The site on the flagellar basal body rod protein FlgB posed a problem of mixed chemistry. Its helices presented leucine, isoleucine, valine, alanine and methionine, which shed water readily, close beside lysine, arginine and glutamate, which need either water or a polar partner. A binder had to cover the first group while accommodating the second.

Target sequence: MVGKSSIVNVLEAGLRASDLRRKVIANNIANIETPGYRRSAVKFEDMLAEALDTSGGAGKKDLAGIKGELFQPGNTPLNAKGNDVNIEVEMGELIKTASRQKAYLRMLNKVYKQMELAMRDKF

Starting binder, a 79-residue minibinder: SNISLNTFIQLVLILLYPYIYEALDGDEEYVDKAFAELVEYAQKLKDENDDSEDSKKKVSKKLEKKAEKLIKKYKKKMQ

Predicted complex (target, then binder):
């Protein structure tokens, strides 16, 4: 079910979601001139928040299977070709993705540091 | 699946850390200071609460509010 640490599993899922997000952003940019193209994005943090919302109690994603999921936000204007890619939006999302990747890596390092200290005491 | 309060708190901290990181412009010294204070506060909440779902909801709200206060505190210091 969950591995030896749900925390490590969630942090690794966050890192994988960040990697997928970068690929999706690159695909959006590559399709900036494609008629009818709709930008995709990746949700993860909202899914984690929903999984933790104990008052809602809905059968949402459980923590063991949590991962980034593709969706089409539909939150930017369509141009004449029916394309909603905006380069400034994509670049902003790329900056946020890099920041979140750094945050997940820093937290994972903190978790591994605590495990290392505990193992040292037993040696 | 029903997770312990300790695990729940750690997951809430995972949600809040990127938010703090972004809000403090990735200033790692101030991010680390703010997060350390948040973790200390989280430990007190763990000691004062049980594993009930009502406690988890209350603890989550308190952690969010504390994170906002810490962001404001450290943004002032960044000027």
């Amino acid at each position: 079910m969950v591995g030896k640490s749900s925390i490590v599993n969630v942090l690794e899922a966050g890192l994988r979601a960040s990697d997928l997000r970068r690929k999706v952003i690159a695909n959006n940019i590559a399709n900036i001139e494609t008629p009818g193209y709709r930008r995709s994005a990746v949700k993860f943090e909202d899914m984690l928040a929903e999984a933790l919302d104990t008052s809602g109690g809905a059968g949402k994603k459980d923590l063991a299977g949590i991962k980034g999921e593709l969706f089409q936000p539909g939150n930017t204007p369509l141009n004449a070709k029916g394309n909603d890619v905006n380069i400034e939006v994509e670049m902003g999302e790329l900056i946020k993705t890099a920041s979140r990747q750094k945050a997940y890596l820093r937290m994972l390092n903190k978790v591994y540091k605590q495990m290392e200290l505990a193992m040292r005491d037993k040696f | 699946s029903n997770i312990s309060l300790n695990t729940f708190i750690q997951l809430v901290l995972i949600l809040l850390y990127p938010y703090i990181y972004e809000a403090l412009d990735g200033d790692e010294e101030y991010v680390d200071k703010a997060f350390a204070e948040l973790v200390e506060y989280a430990q007190k909440l763990k000691d004062e609460n049980d594993d009930s779902e009502d406690s988890k909801k209350k603890v989550s709200k308190k952690l969010e509010k504390k994170a906002e206060k810490l962001i404001k505190k450290y943004k002032k210091k960044m000027q």

The binder's first helix lay across the nonpolar surface, from target Leu52 to Met107, while Glu28 and Asp32 on its second helix formed salt bridges with the target's basic residues. Each variant was made from, and compared with, the best design so far, called the template. All structures and binding effects here are model predictions, and experiments might show something different.

## Variant 1: Positions 8, 13, 17 and 21

Phe8Leu, Leu13Ile, Tyr17Gln and Tyr21Trp together were predicted to diminish binding severely. The variant could not be placed reliably on the target. In the template, Phe8 had covered target Leu52, and both tyrosines had rested on target Ala103 and Arg106. Altering so much aromatic surface may have been costly, but no single change could be blamed.

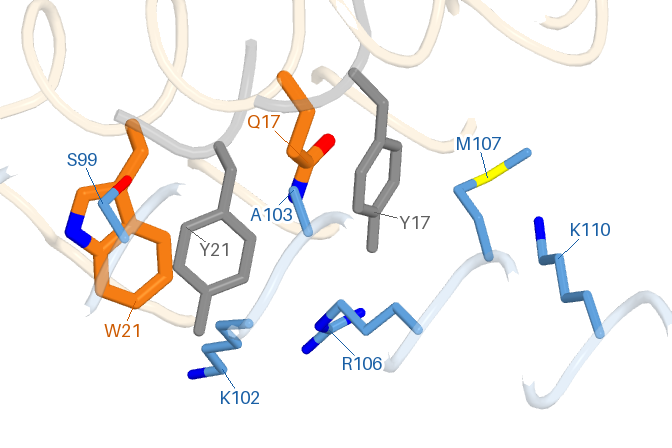
Tyr17Gln and Tyr21Trp near target Ala103, Arg106 and Met107, with old side chains gray, new ones orange and target residues blue. These views use one predicted model apiece and draw its polar contacts as dashes; a bond that most other predictions lack is treated as absent in the text.

## Variant 2: Positions 8, 12, 28 and 57

The calculation strongly disfavored the combination of Phe8Val, Val12Met, Glu28Phe and Lys57Gln. No dependable binding geometry emerged. Valine offered less surface for target Leu52, and phenylalanine could not reproduce the salt bridge from Glu28 to target Arg106; either might have contributed.

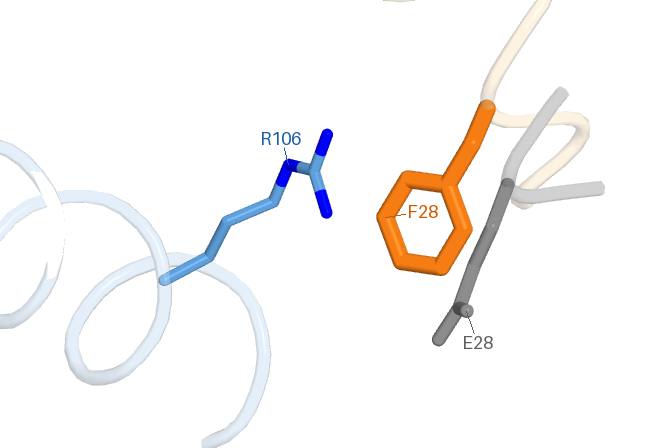
Glu28Phe beside target Arg106.

## Variant 3: Glycine at position 11

Leu11Gly was expected to make little difference. The leucine had contacted target Ile7, Val10 and Leu52, whereas glycine only grazed target Leu48 and Leu52. The binder shifted, however, and its Ile14 gained contact with target Leu48, which perhaps compensated. The template was kept.

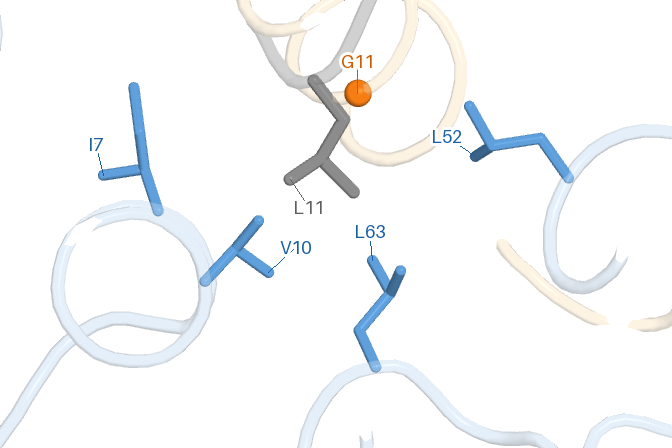
Leu11Gly among target Ile7, Val10, Leu52 and Leu63.

## Variant 4: Methionine at position 22

Glu22Met was computed to be neutral. The glutamate had lain just within reach of target Lys96 and Ser99, and methionine settled against Ser99 and Arg100. Covering these polar residues with a nonpolar chain apparently earned little, and the change was not retained.

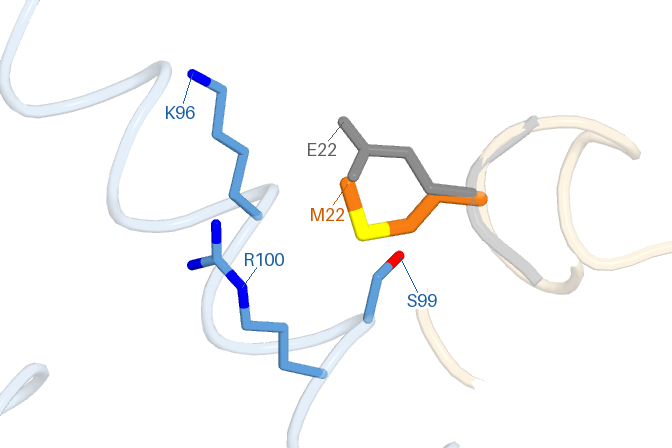
Glu22Met near target Lys96, Ser99 and Arg100.

## Variant 5: Positions 8, 14, 17 and 28

Phe8Met, Ile14Leu, Tyr17Phe and Glu28Arg were jointly expected to hurt a great deal. The complex was too uncertain for new contacts to be read. Phenylalanine lacked the hydroxyl of Tyr17, which had hydrogen-bonded to target Arg106, and Arg28 brought a like charge to that same arginine. Both were plausible liabilities, though neither was isolated.

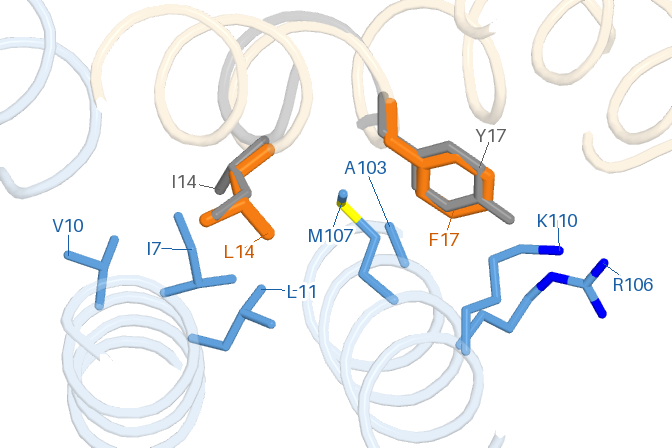
Ile14Leu and Tyr17Phe near target Val10, Leu11, Arg106 and Met107, with the variant laid onto the template's pose.

## Variant 6: Positions 2, 3, 21 and 64

Asn2Ser, Ile3Leu, Tyr21Phe and Glu64Arg were together predicted to boost binding. Where Ile3 had merely brushed target Leu52, Leu3 lay against target Val2 and Leu63. Phe21 kept the tyrosine's contacts with target Ala103 and Arg106 and added Lys102. Arg64 formed a salt bridge with target Asp53, while position 2 remained unengaged. The credit could not be divided, and all four changes entered the new template.

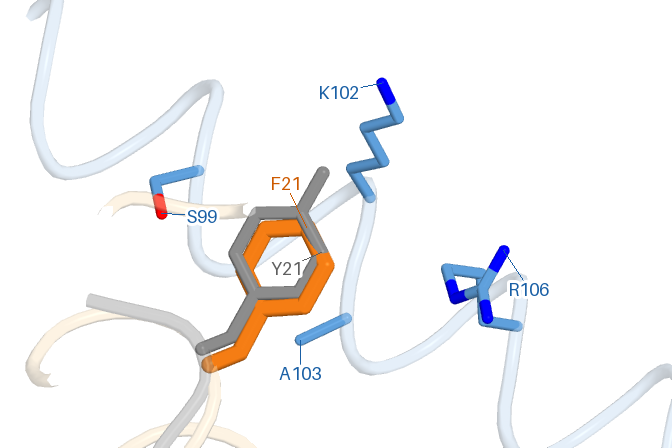
Tyr21Phe beside target Lys102, Ala103 and Arg106.

## Variant 7: Positions 3, 8, 21 and 57

The set Leu3Phe, Phe8Ile, Phe21Asp and Lys57Gln was computed to be highly unfavorable. It yielded no trustworthy arrangement of the two chains. Aspartate might have seemed a match for target Lys102 and Arg106, but it could not cover their hydrocarbon stems as a ring could. The reshaped side chains facing target Leu52 and Leu63 were equally possible causes.

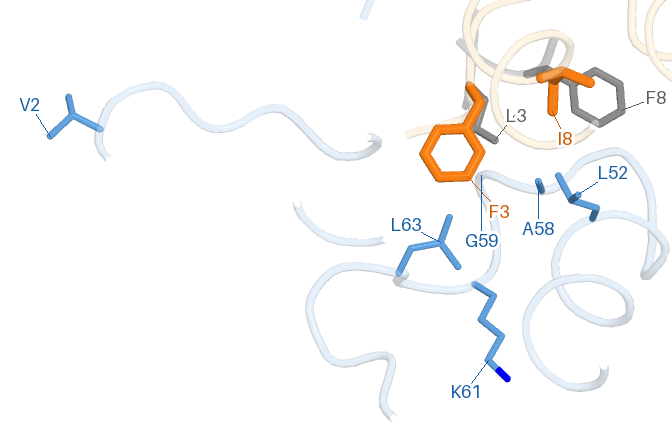
Leu3Phe and Phe8Ile near target Val2, Leu52 and Leu63.

## Variant 8: Aspartate at position 53

The calculation was indifferent to Glu53Asp. On the binder's third helix, glutamate had skimmed target Ser55, and the shorter acid skimmed Ser55 and Gly56. With the charge conserved and the contact marginal, little seemed to be at stake. The template stood.

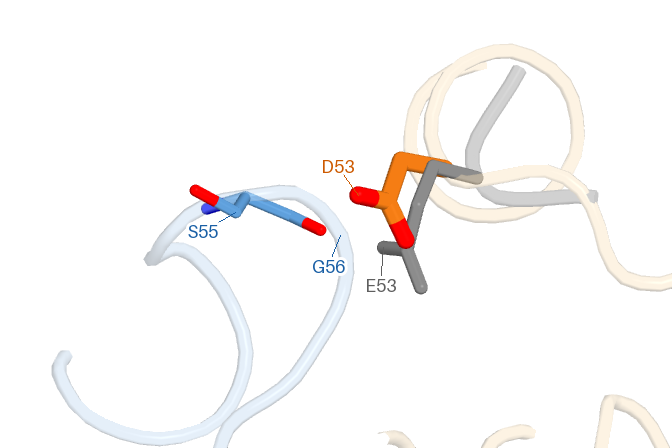
Glu53Asp beside target Ser55 and Gly56.

## Variant 9: Positions 3, 11, 21 and 60

Leu3Ile, Leu11Gly, Phe21Met and Ser60Lys in combination were expected to hurt. Met21 preserved the ring's partners, and Lys60 stayed clear of the target. Positions 3 and 11, however, both gave up target Leu63 and kept only glancing contacts. Leu11Gly alone had been tolerated earlier, so thinning both positions may have been more than the new contacts of Ile14 and Glu28 could offset.

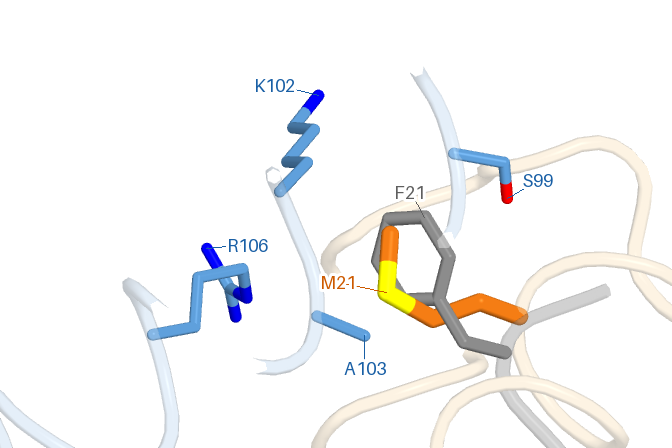
Phe21Met beside target Lys102, Ala103 and Arg106.

## Variant 10: Tryptophan at position 17

Tyr17Trp was predicted to diminish binding. The indole retained contact with target Ala103, Arg106 and Met107 and reached Lys110, but it hydrogen-bonded to the backbone of Ala103 instead of to Arg106. Binder Pro18 also lost touch with Ala103. The larger ring seemed to have traded away a useful polar interaction while disturbing its neighbor.

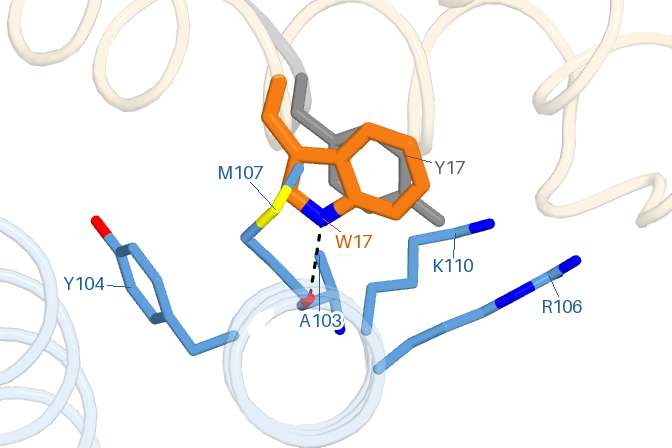
Tyr17Trp among target Ala103, Arg106, Met107 and Lys110.

## Variant 11: Leucine at position 18

Pro18Leu was strongly favored by the calculation. Proline had contacted target Ala103 and Tyr104; leucine lay against Tyr104 and Met107. Binder Ile14 gained target Val10, and Tyr17 kept its hydrogen bond to target Arg106 despite losing their nonpolar contact. Leucine probably fitted this hydrophobic surface better, and it also restored a backbone amide hydrogen, which proline lacks, to the first helix. This variant became the template.

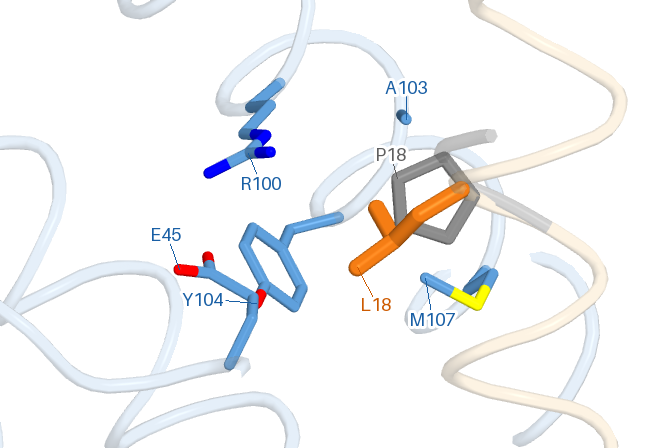
Pro18Leu near target Ala103, Tyr104 and Met107.

## Variant 12: Glycine at position 53

Glu53Gly left predicted binding essentially unchanged. In the current template, the glutamate hydrogen-bonded to the backbone of target Gly56, which glycine only brushed. A bond to a flexible loop, in competition with water, may have been worth little. The change was set aside.

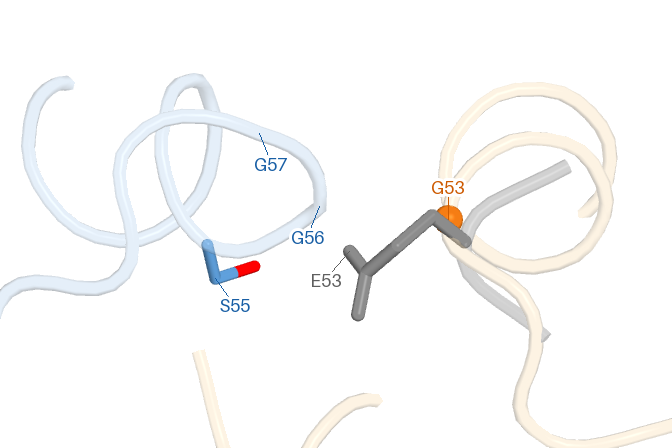
Glu53Gly beside target Ser55, Gly56 and Gly57.

## Variant 13: Positions 21, 28, 53 and 56

The calculation disfavored Phe21Leu, Glu28Ile, Glu53Gln and Lys56Ala as a group. Leu21 fell away from target Lys102 and Arg106, and Ile28 still touched Arg106 but could not replace the salt bridges to either. Gln53 met target Ala58, and Ala56 made no lasting contact. Since position 53 had been permissive, the weakened hold on the basic patch was the likelier explanation.

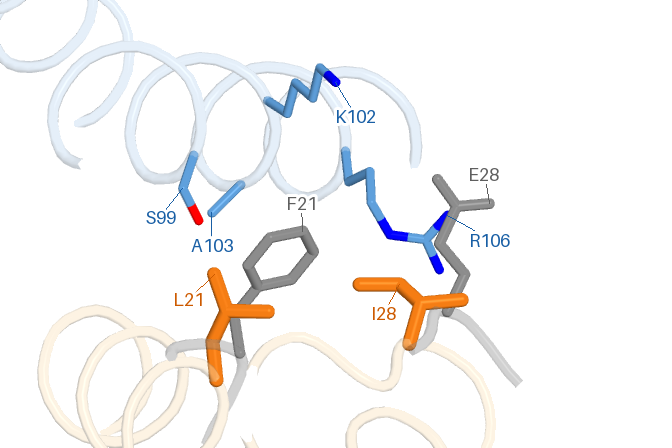
Phe21Leu and Glu28Ile near target Lys102, Ala103 and Arg106.

## Variant 14: Tyrosine at position 15

Leu15Tyr was computed to be very unfavorable. Leucine had nestled among target Glu45, Leu48 and Ala49, but tyrosine retained only Ala49, and binder Leu3 lost target Leu63. The long, rigid ring evidently suited this spot poorly: a larger side chain engaged less of the target.

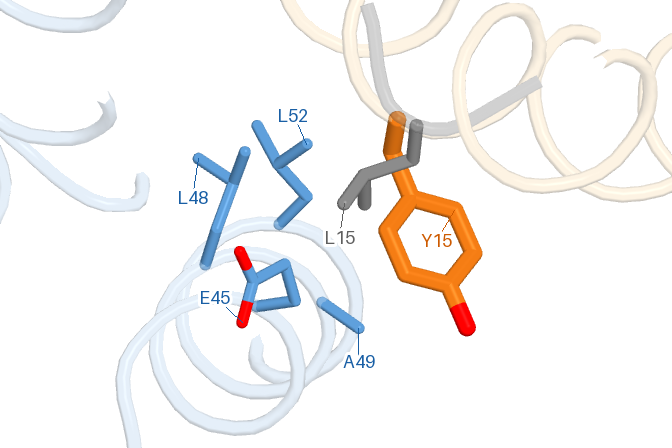
Leu15Tyr among target Glu45, Leu48, Ala49 and Leu52.

## Variant 15: Positions 3, 10, 18 and 21

Together, Leu3Ile, Gln10Asn, Leu18Glu and Phe21Tyr were predicted to diminish binding sharply. Glu18 formed a salt bridge with target Arg100 in place of leucine's contacts with Tyr104 and Met107. The binder shifted, Tyr21 moved to target Ser99, and Ile3 touched only lightly, although Asn10 kept target Ile7. The new ion pair apparently could not repay the lost hydrophobic contact.

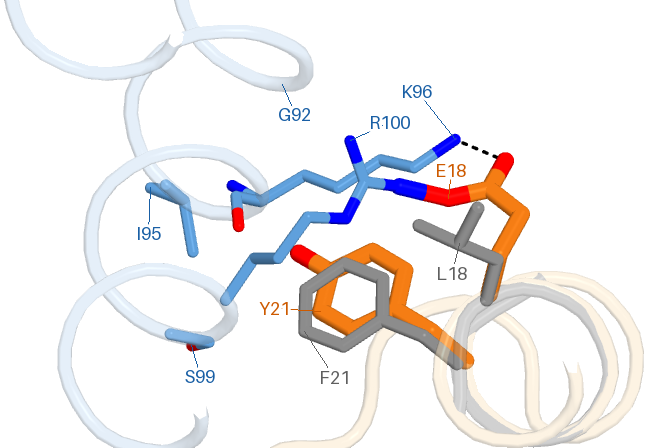
Leu18Glu and Phe21Tyr near target Lys96, Ser99 and Arg100, with the old binder laid onto the new pose.

## Variant 16: Methionine at position 11

Leu11Met was expected neither to help nor to hurt. Methionine kept leucine's contacts with target Ile7, Val10 and Leu52 and extended to Ser6 and Leu63. As the glycine variant had suggested, the amount of side chain here seemed to matter little. Leucine remained in the template.

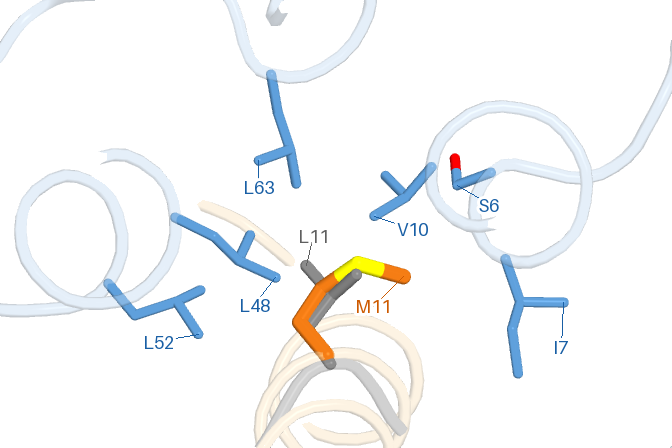
Leu11Met among target Ser6, Ile7, Val10, Leu52 and Leu63.

## Variant 17: Positions 2, 10, 18 and 28

Ser2Gly, Gln10Met, Leu18Phe and Glu28Gln were collectively expected to hurt badly. Gly2 stayed peripheral, and Met10 still met target Ile7. Phe18 kept target Tyr104 but left Met107 for Glu45, Arg100 and Ala103. Neutral Gln28 lost the salt bridges to target Lys102 and Arg106, and Tyr17 lost its hydrogen bond. Poor fit at 18 and missing charge at 28 could each have contributed.

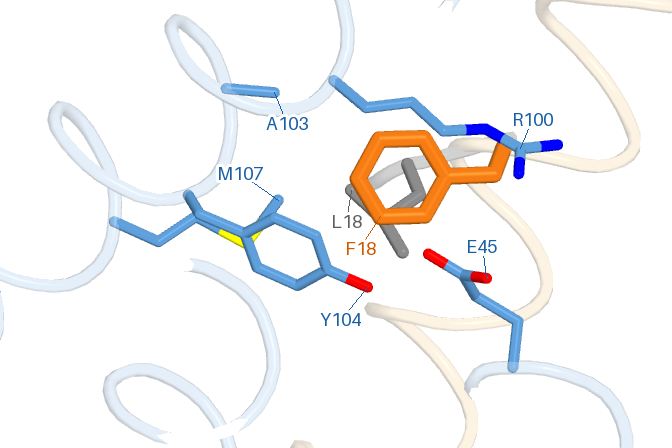
Leu18Phe among target Glu45, Arg100, Tyr104 and Met107.

## Variant 18: Positions 3, 8, 14 and 56

The calculation heavily disfavored Leu3Met, Phe8Trp, Ile14Lys and Lys56His taken together. Met3 and Trp8 retained target Leu63 and Leu52, respectively, and His56 met target Gly56. Lys14 lay against target Ile7 and Met107, having lost isoleucine's contacts with target Val10 and Leu11. An unpaired charge in such nonpolar surroundings was the leading suspect, although Phe21 and Glu28 also lost partners in the basic patch.

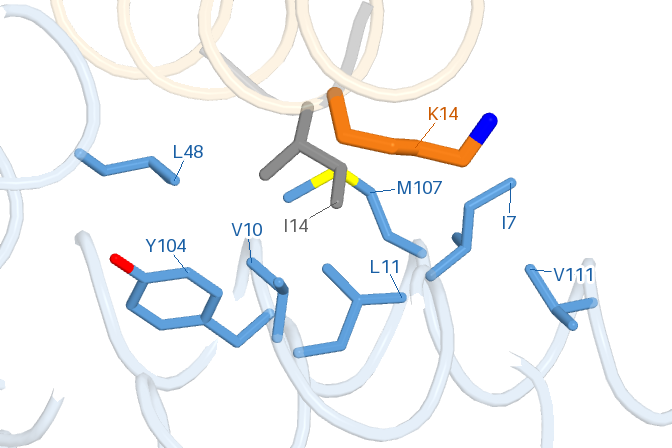
Ile14Lys among target Ile7, Val10, Leu11 and Met107.

## Variant 19: Positions 8, 11, 22 and 53

Phe8Tyr, Leu11Glu, Glu22Lys and Glu53Asp were computed to be a deeply unfavorable set. Glu11 hydrogen-bonded to target Ser6 and kept Leu52 but abandoned Ile7 and Val10. Tyr8 stayed on target Leu52, while Lys22 and Asp53 made little or no contact. Elsewhere, Leu3 lost target Leu63 and Leu18 lost target Met107. Because position 11 had tolerated even glycine, any harm from glutamate probably came from its charge rather than its shape.

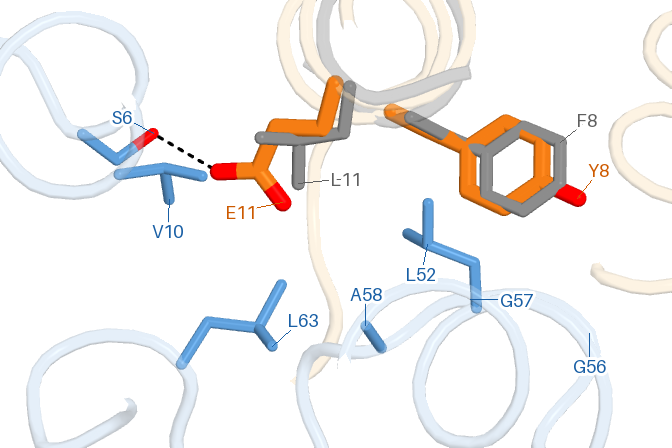
Leu11Glu and Phe8Tyr near target Ser6, Val10, Leu52 and Leu63.

## What the predictions favored

The best design was variant 11, which carried Asn2Ser, Ile3Leu, Pro18Leu, Tyr21Phe and Glu64Arg. It was predicted to bind far better than the starting binder, with a confidently modelled interface.

Final sequence: SSLSLNTFIQLVLILLYLYIFEALDGDEEYVDKAFAELVEYAQKLKDENDDSEDSKKKVSKKLRKKAEKLIKKYKKKMQ

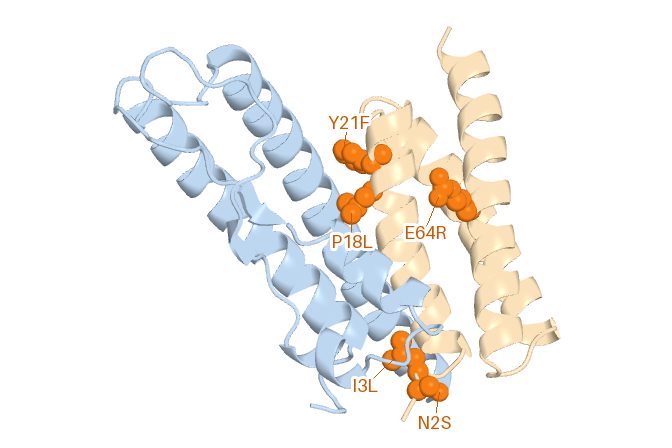
The final complex, with the target pale blue, the binder pale orange and side chains that differ from the start as orange spheres.

The predictions favored an aliphatic face on the binder's first helix. The clearest evidence was for Leu18 against target Tyr104 and Met107, and for Leu15 against target Leu48 and Ala49. Ile14 between target Val10 and Met107, Phe8 on target Leu52 and Leu3 on target Leu63 completed the nonpolar contact, although these positions were varied only alongside others.

At the target's basic patch, the favored design combined rings with acids: Tyr17 hydrogen-bonded to Arg106, Phe21 covered Lys102, Ala103 and Arg106, and Glu28 paired with Lys102 and Arg106. Asp32, never varied, bridged to target Arg106 and Lys110.

Binder positions 11, 22 and 53 tolerated the single changes tried but offered no predicted gain. The calculations argued against proline at 18, tyrosine at 15 and tryptophan at 17 and, less directly, against charge at 11, 14 or 18 and loss of the acid at 28. Added contact was not enough in itself; the predictions favored side chains whose shape and polarity matched the surface they covered.